# Designing a minibinder against a Sphingopyxis Rap1a domain

The target is a Rap1a immunity protein domain-containing protein from Sphingopyxis.

Target sequence: MAPGDMSVATFLARANNIMRLGPLAAATPEAYQLKNEVIATAKRYKARIDAQRSAGRPTTSCPPETGSLTPEEWLAHLNSYPARIRSKLSLYAAFDALMKKRYPCPS

Starting binder: MKKNVAGAELTEEEVNHIVELWKKHKKLFLKVLLGTEKSPSDEGDEGYAILVDFLRAVDDPLAKELADRVDKEYKKMSDEEKEKYAEDFAKEQ

Backbone model:
């Protein structure tokens, strides 16, 4: 599975399970994999923005250089999708949609 | 009586301390687990870094000692031992 191809449904289920099990679940490969999915998704998005700029094309969103995403905002966005959509929506697509919403490019 | 946490043998009191810190600092735990910032404890694709990152971020002397102990003991484990640990954790749940 490529980074960011995990479904929103799978991501939320794994995150919720870690929170249910408690802090010792953070010392497992599953927790590490979940963190890495978030980092790799953000990295993939940035690589796409950089490629658009290098090609001389308008970017699909306009993030600041030092922008950060709170976990509350991230989870609220993911939970905003209907459950039927979550199983078919990749983490990358959800992240990209959030970046378009949060950082629209000026007209 | 001791519990194996990522290769480190922790007493019941030490485990309870971690649980209590987690209850008080759940937002920090979520930031460490789900944030986009790279794990400072990550030296590769190793599976223990999230707990270590949390314990180091809480600013508690015992938590810092426990983080160092977990980090040290996990790094001693072979890939096979790490996989066994993860399987055993899942079965206990």
């Amino acid at each position: 599975m490529a980074p960011g191809d995990m479904s929103v449904a799978t991501f939320l289920a794994r995150a919720n399970n870690i929170m249910r099990l408690g802090p010792l679940a953070a010392a497992t490969p599953e927790a590490y994999q979940l963190k890495n999915e978030v980092i790799a998704t953000a990295k993939r998005y940035k690589a796409r923005i950089d490629a658009q700029r290098s090609a001389g094309r308008p970017t699909t969103s306009c993030p600041p250089e030092t922008g950060s995403l709170t976990p509350e905002e991230w989870l609220a966005h993911l939970n905003s999708y209907p459950a039927r959509i979550r199983s078919k929506l990749s983490l990358y697509a959800a992240f990209d949609a959030l970046m378009k919403k949060r950082y629209p490019c000026p007209s | 009586m001791k519990k194996n946490v990522a290769g480190a043998e922790l007493t019941e009191e030490e485990v309870n301390h971690i649980v209590e810190l987690w209850k008080k600092h759940k937002k920090l735990f979520l930031k460490v687990l789900l944030g986009t910032e790279k794990s400072p404890s990550d030296e590769g694709d190793e599976g223990y870094a999230i707990l270590v990152d949390f314990l180091r971020a809480v600013d508690d002397p015992l938590a810092k000692e426990l983080a160092d102990r977990v980090d040290k003991e996990y790094k001693k484990m072979s890939d096979e031992e790490k996989e066994k640990y993860a399987e055993d954790f899942a079965k206990e749940q």

All structures and binding outcomes here are computed predictions, not experimental measurements.

## 1. W22V/F89M

Binder W22 rests on target M19, G22 and P23, and binder F89 on target L24, A25 and T28. The variant is predicted to strongly destabilize the complex. V22 keeps only target P23 and M89 merely grazes the surface, so losing either broad ring could be responsible.

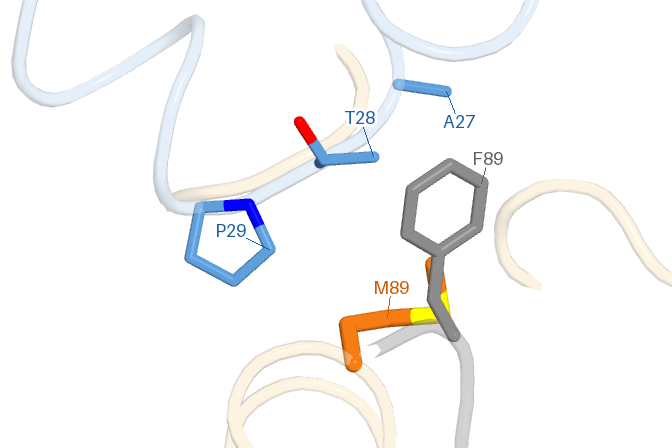
F89M near target A27, T28 and P29, with the old binder overlaid on the new pose (old side chain gray, new orange, target residues blue). Each close-up shows one of several predicted models, with close polar atoms joined by dashes; the text counts only contacts that most of the models share.

## 2. L34I/E46G

Binder L34 sits against target F11, L34 and L75, while binder E46 skims target Y32. Together, the replacements are predicted to stabilize the complex, and this becomes the parent sequence. I34 trades target L34 for P71 and W74, and G46 stays peripheral. Isoleucine's branching may suit this hydrophobic patch, though neither replacement is tested alone.

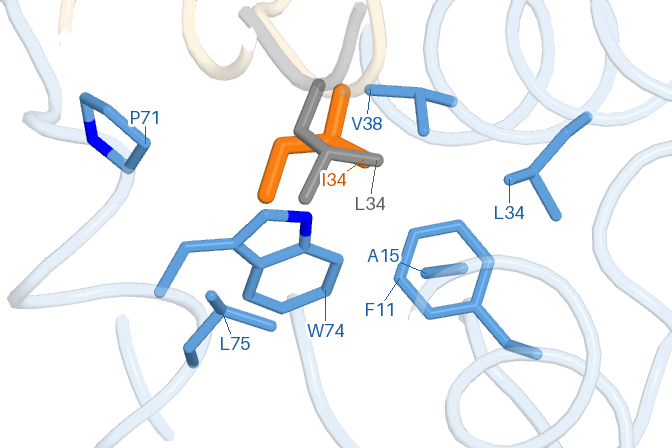
L34I among target F11, P71, W74 and L75.

## 3. W22Y/I34L/I50P

This variant changes binder W22, restores leucine at 34 and replaces I50, which lies against target A26, A31 and K35. Predicted stability is essentially unchanged, and the parent sequence stays. Y22 and L34 each cover less of the target, while P50 meets target A31 and Y32. Gains and losses may cancel.

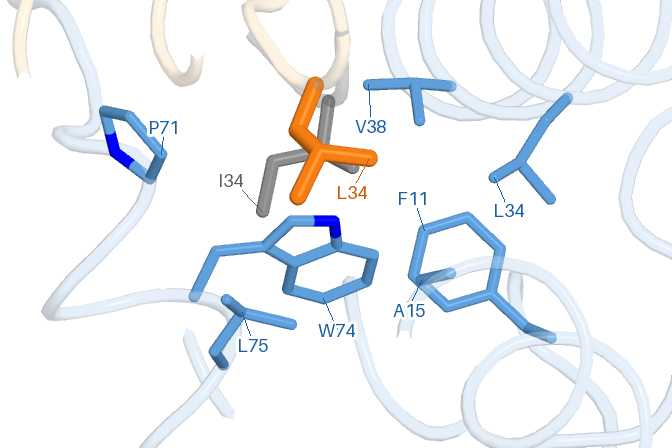
I34L beside target F11, P71, W74 and L75.

## 4. I34F/G46E/I50V

Binder I34 occupies the patch around target W74, G46 skims target Y32, and I50 touches target A26, A31 and K35. The model predicts a destabilized complex. V50 keeps the same partners, but F34 loses target P71 and W74, and binder G35 loses its backbone hydrogen bond to target K35. The ring may displace its neighbors.

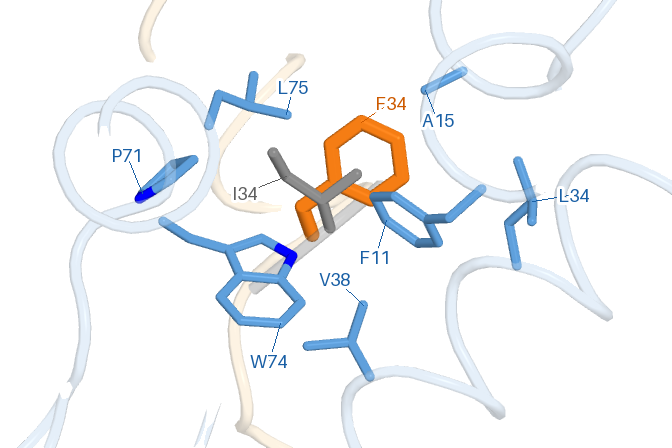
I34F with target F11, A15, L34 and L75.

## 5. F29W/I50A/L51E

Binder F29 covers target I18, M19, P23 and A26, while binder I50 and L51 both meet target A26. This combination is also predicted to destabilize the complex. W29 hydrogen-bonds to the backbone of target P23 but loses I18, A50 gives up its packing, and E51 keeps leucine's contacts. Lost hydrophobic contact probably outweighs the added bonding.

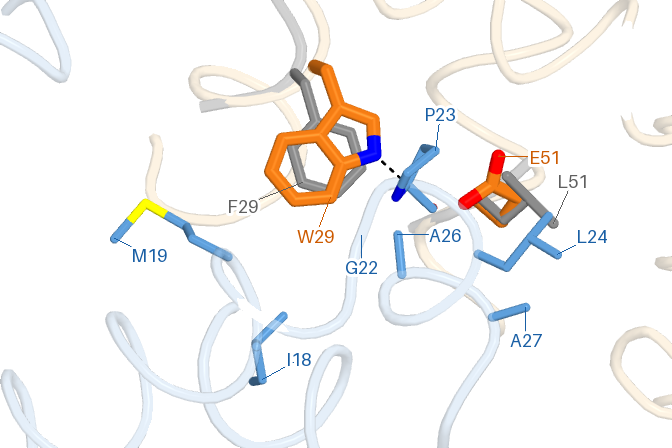
F29W/L51E near target M19, P23, A26 and A27.

## 6. F29M/L33Y

Binder F29 and L33 share target I18, with L33 also reaching target A31 and L34. Sharp destabilization is predicted. M29 holds only target M19 and Y33 makes just glancing contact, suggesting that this nonpolar surface is particular about shape.

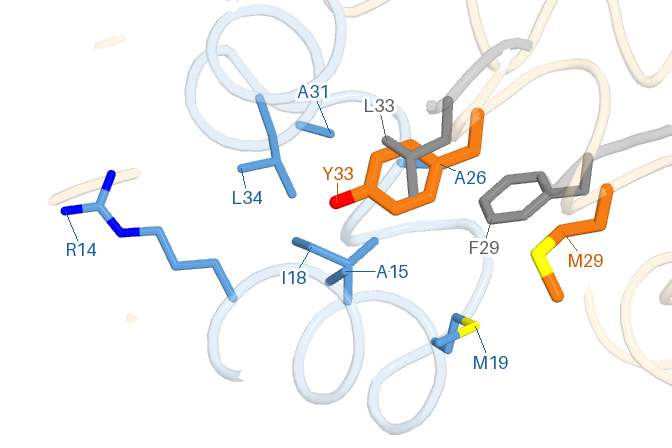
F29M/L33Y around target I18, M19, A31 and L34.

## 7. G35Q/D42Q

In a binder loop, G35 hydrogen-bonds through its backbone to target K35, and D42 bonds to and packs against target Y32. The pair is predicted to destabilize the complex. Q35 keeps its bond, but Q42 loses its hold on target Y32. That loss or glycine's missing flexibility could contribute.

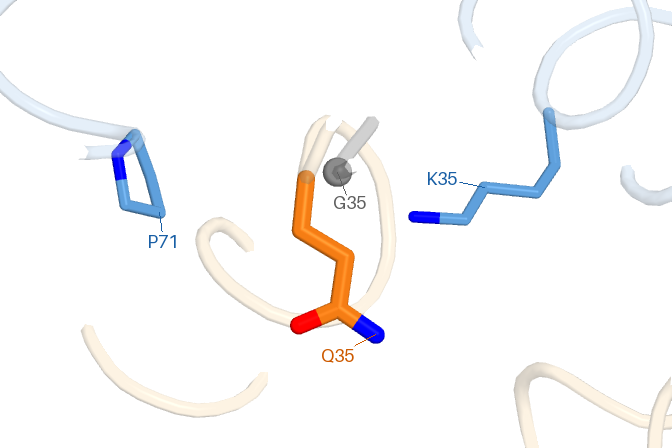
G35Q beside target K35 and P71.

## 8. V19Y/K38P/I50P

Binder V19 touches target P23, K38 brushes target I39, and I50 contacts target A26, A31 and K35. These replacements are predicted to stabilize the complex, giving a new parent sequence.

Y19 spans target P23 and L24, P50 exchanges target K35 for Y32, and P38 stays marginal. Binder Y48 now meets target Y32, while D42 lets go of it, so that hydrogen bond appears dispensable. Wider packing and proline's rigidity may both help, although I50P also appeared in the neutral variant 3.

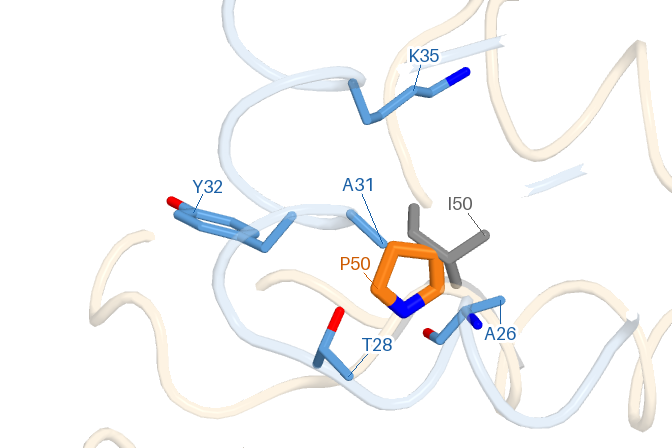
I50P against target A26, A31 and Y32.

## 9. W22F/A49L

Binder W22 now touches only target G22 and P23, and binder A49 touches target A27. The prediction is a stabilized complex, and the variant becomes the parent sequence. F22 recovers target M19, L49 extends to target T28, and binder Y48 adds target K35. Fuller nonpolar coverage is the likely benefit.

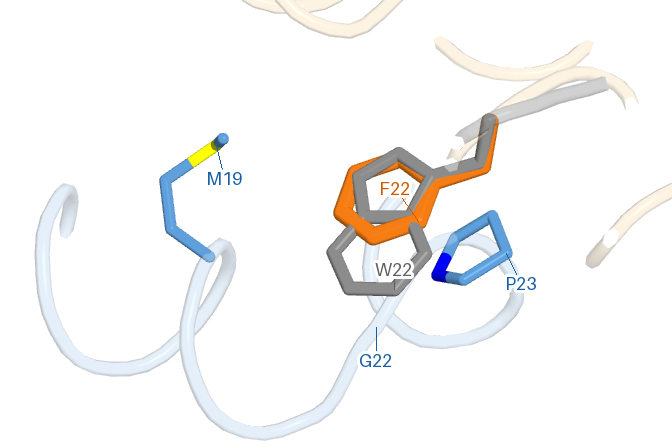
W22F over target M19, G22 and P23.

## 10. Y19H/F22L/F89I

Binder Y19, F22 and F89 surround the target stretch from M19 to T28. Replacing them together is predicted to destabilize the complex severely. H19 loses target L24, L22 loses target M19, and I89 retains only target T28. As in variant 1, smaller side chains seem unable to cover this surface.

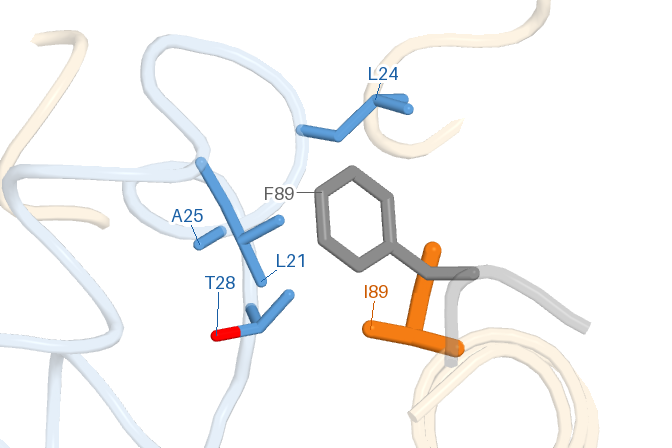
F89I near target L24, A25 and T28.

## 11. Y19L/F29Q/E37R

Binder Y19 and F29 both meet target P23, and the backbone of binder E37 bonds to target K35. The complex is predicted to be greatly destabilized. The binder shifts: L19 loses target L24, Q29 only grazes target P23, and R37 has no lasting contact. Polar glutamine is probably a poor match for F29's greasy site.

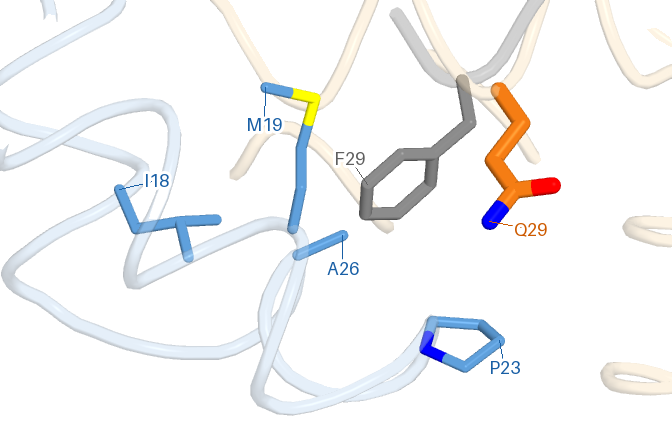
F29Q facing target I18, M19, P23 and A26.

## 12. V32P/Y48H

Binder V32 makes a backbone hydrogen bond to target K35, and binder Y48 lies against target Y32 and K35. Destabilization is the predicted result. P32 loses the bond, while H48 swaps packing for a backbone bond to target K35. Proline may distort the binder helix, and histidine offers less surface than tyrosine.

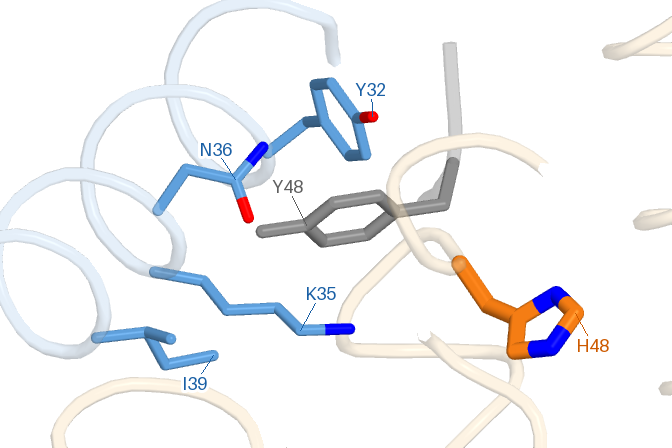
Y48H near target Y32 and K35.

## 13. T36S/Q93A

Binder T36 nestles against target V38, A42 and F95, and binder Q93 touches target L21. Trimming both is predicted to destabilize the complex. A93 still reaches target L21, but S36 barely meets the surface, which suggests that threonine's methyl group matters.

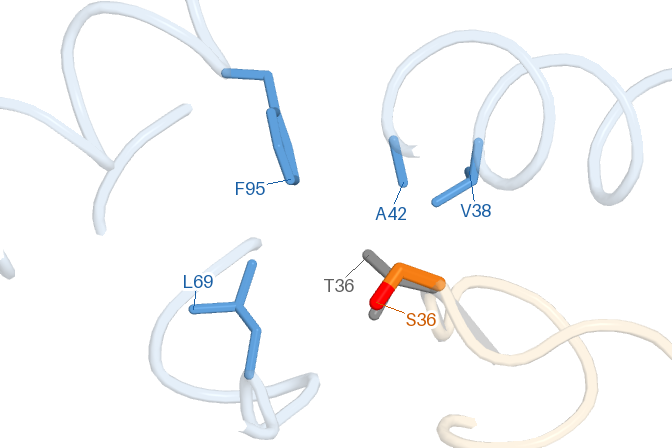
T36S beside target V38, A42 and F95.

## 14. I34F/G35A/L49D

Binder I34 contacts the patch around target W74, G35 bonds to target K35, and L49 covers target A27 and T28. A large destabilization is predicted. F34 again misses target P71 and W74, binder A35 and E37 lose their bonds to target K35, and D49 hardly touches. Crowding near the loop and a charge in place of leucine are both plausible costs.

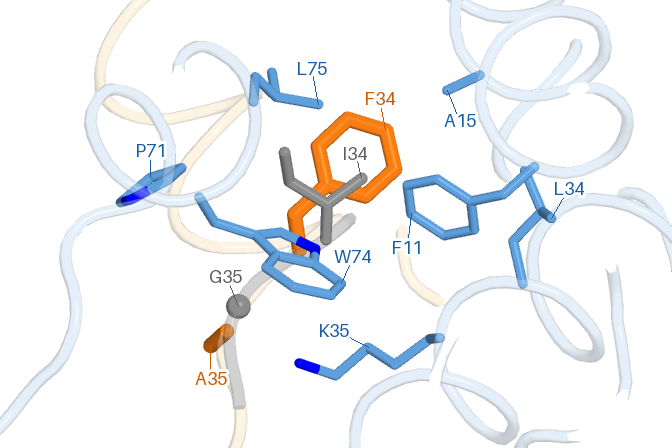
I34F/G35A near target F11, A15, K35 and L75.

## 15. Y48W/L49G

Binder Y48 and L49 together cover target A27, T28, Y32 and K35. This variant is predicted to markedly destabilize the complex. Both new residues only skim target Y32, and binder P50 loses target A26. Tryptophan may fit poorly, and glycine has no side chain to pack.

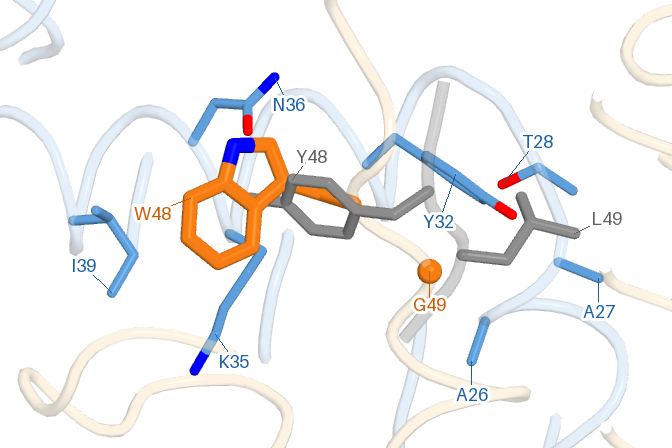
Y48W/L49G near target A27, T28, Y32 and K35.

## 16. K27R/Y74L

Binder K27 brushes target E72, and binder Y74 brushes target P29. The model predicts a heavily destabilized complex. R27 gains a salt bridge to target E72, while L74 has no steady contact. These contacts do not explain the outcome.

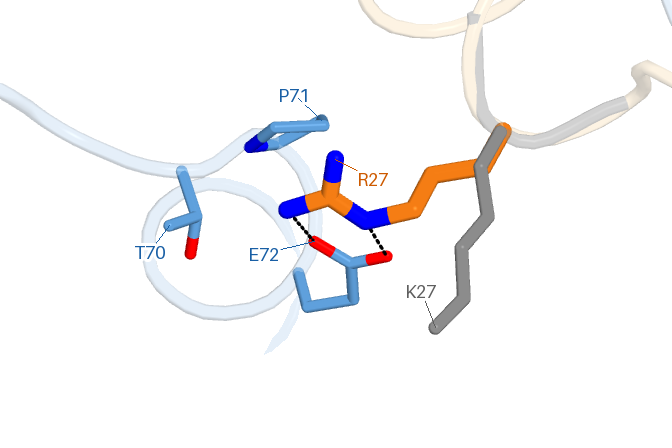
K27R beside target E72.

## 17. G35Y/P50Y

Binder G35 bonds to target K35, and binder P50 fits against target A26, A31 and Y32. The two tyrosines are predicted to strongly destabilize the complex. Y35 reaches target P71, but binder positions 35 and 37 lose their bonds to target K35. Y50 holds only target A26. Both sites may lack room for a bulky ring.

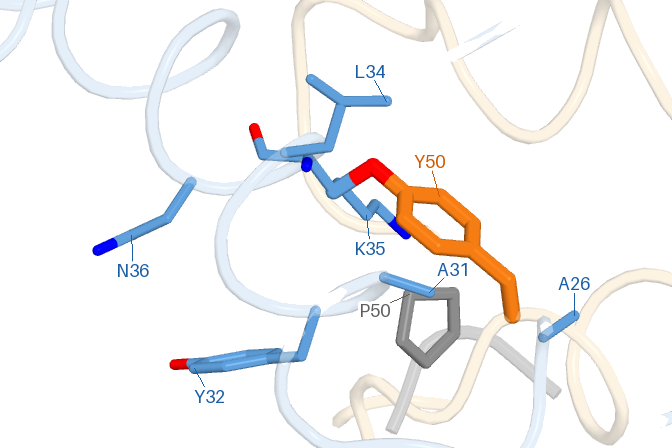
P50Y near target A26, A31 and Y32.

## What this target wants from a binder

The best design is variant 9, which carries V19Y/W22F/L34I/K38P/E46G/A49L/I50P. Its interface is confidently modelled, and it is predicted to form a far more stable complex than the starting binder.

Final binder: MKKNVAGAELTEEEVNHIYELFKKHKKLFLKVLIGTEPSPSDEGDGGYLPLVDFLRAVDDPLAKELADRVDKEYKKMSDEEKEKYAEDFAKEQ

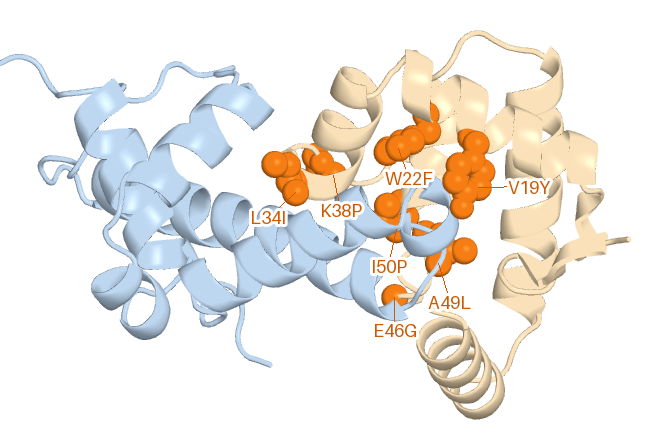
The final complex, with the target pale blue, the binder pale orange and side chains that differ from the start as orange spheres.

Replacements always came in groups, so these preferences are inferences. The predictions favor broad aromatic coverage of the target stretch from I18 to T28, supplied by binder Y19, F22, F29 and F89. They favor branched aliphatic residues at binder 33, against target I18 and L34, and at binder 34, where isoleucine reaches target F11, P71, W74 and L75.

Around target K35, they favor keeping the backbone hydrogen bonds from binder V32, G35 and E37, with glycine at 35 and threonine at 36. Binder Y48, L49 and compact P50 complete the packing across target A26, A27, T28, A31, Y32 and K35.

The predictions argue against swapping those aromatic rings for smaller aliphatic or polar side chains, adding bulk at binder 33, 34, 35 or 50, and putting glycine or aspartate at 49. A new hydrogen bond or salt bridge does not by itself signal better predicted binding, and the favored designs mainly gain close nonpolar fit.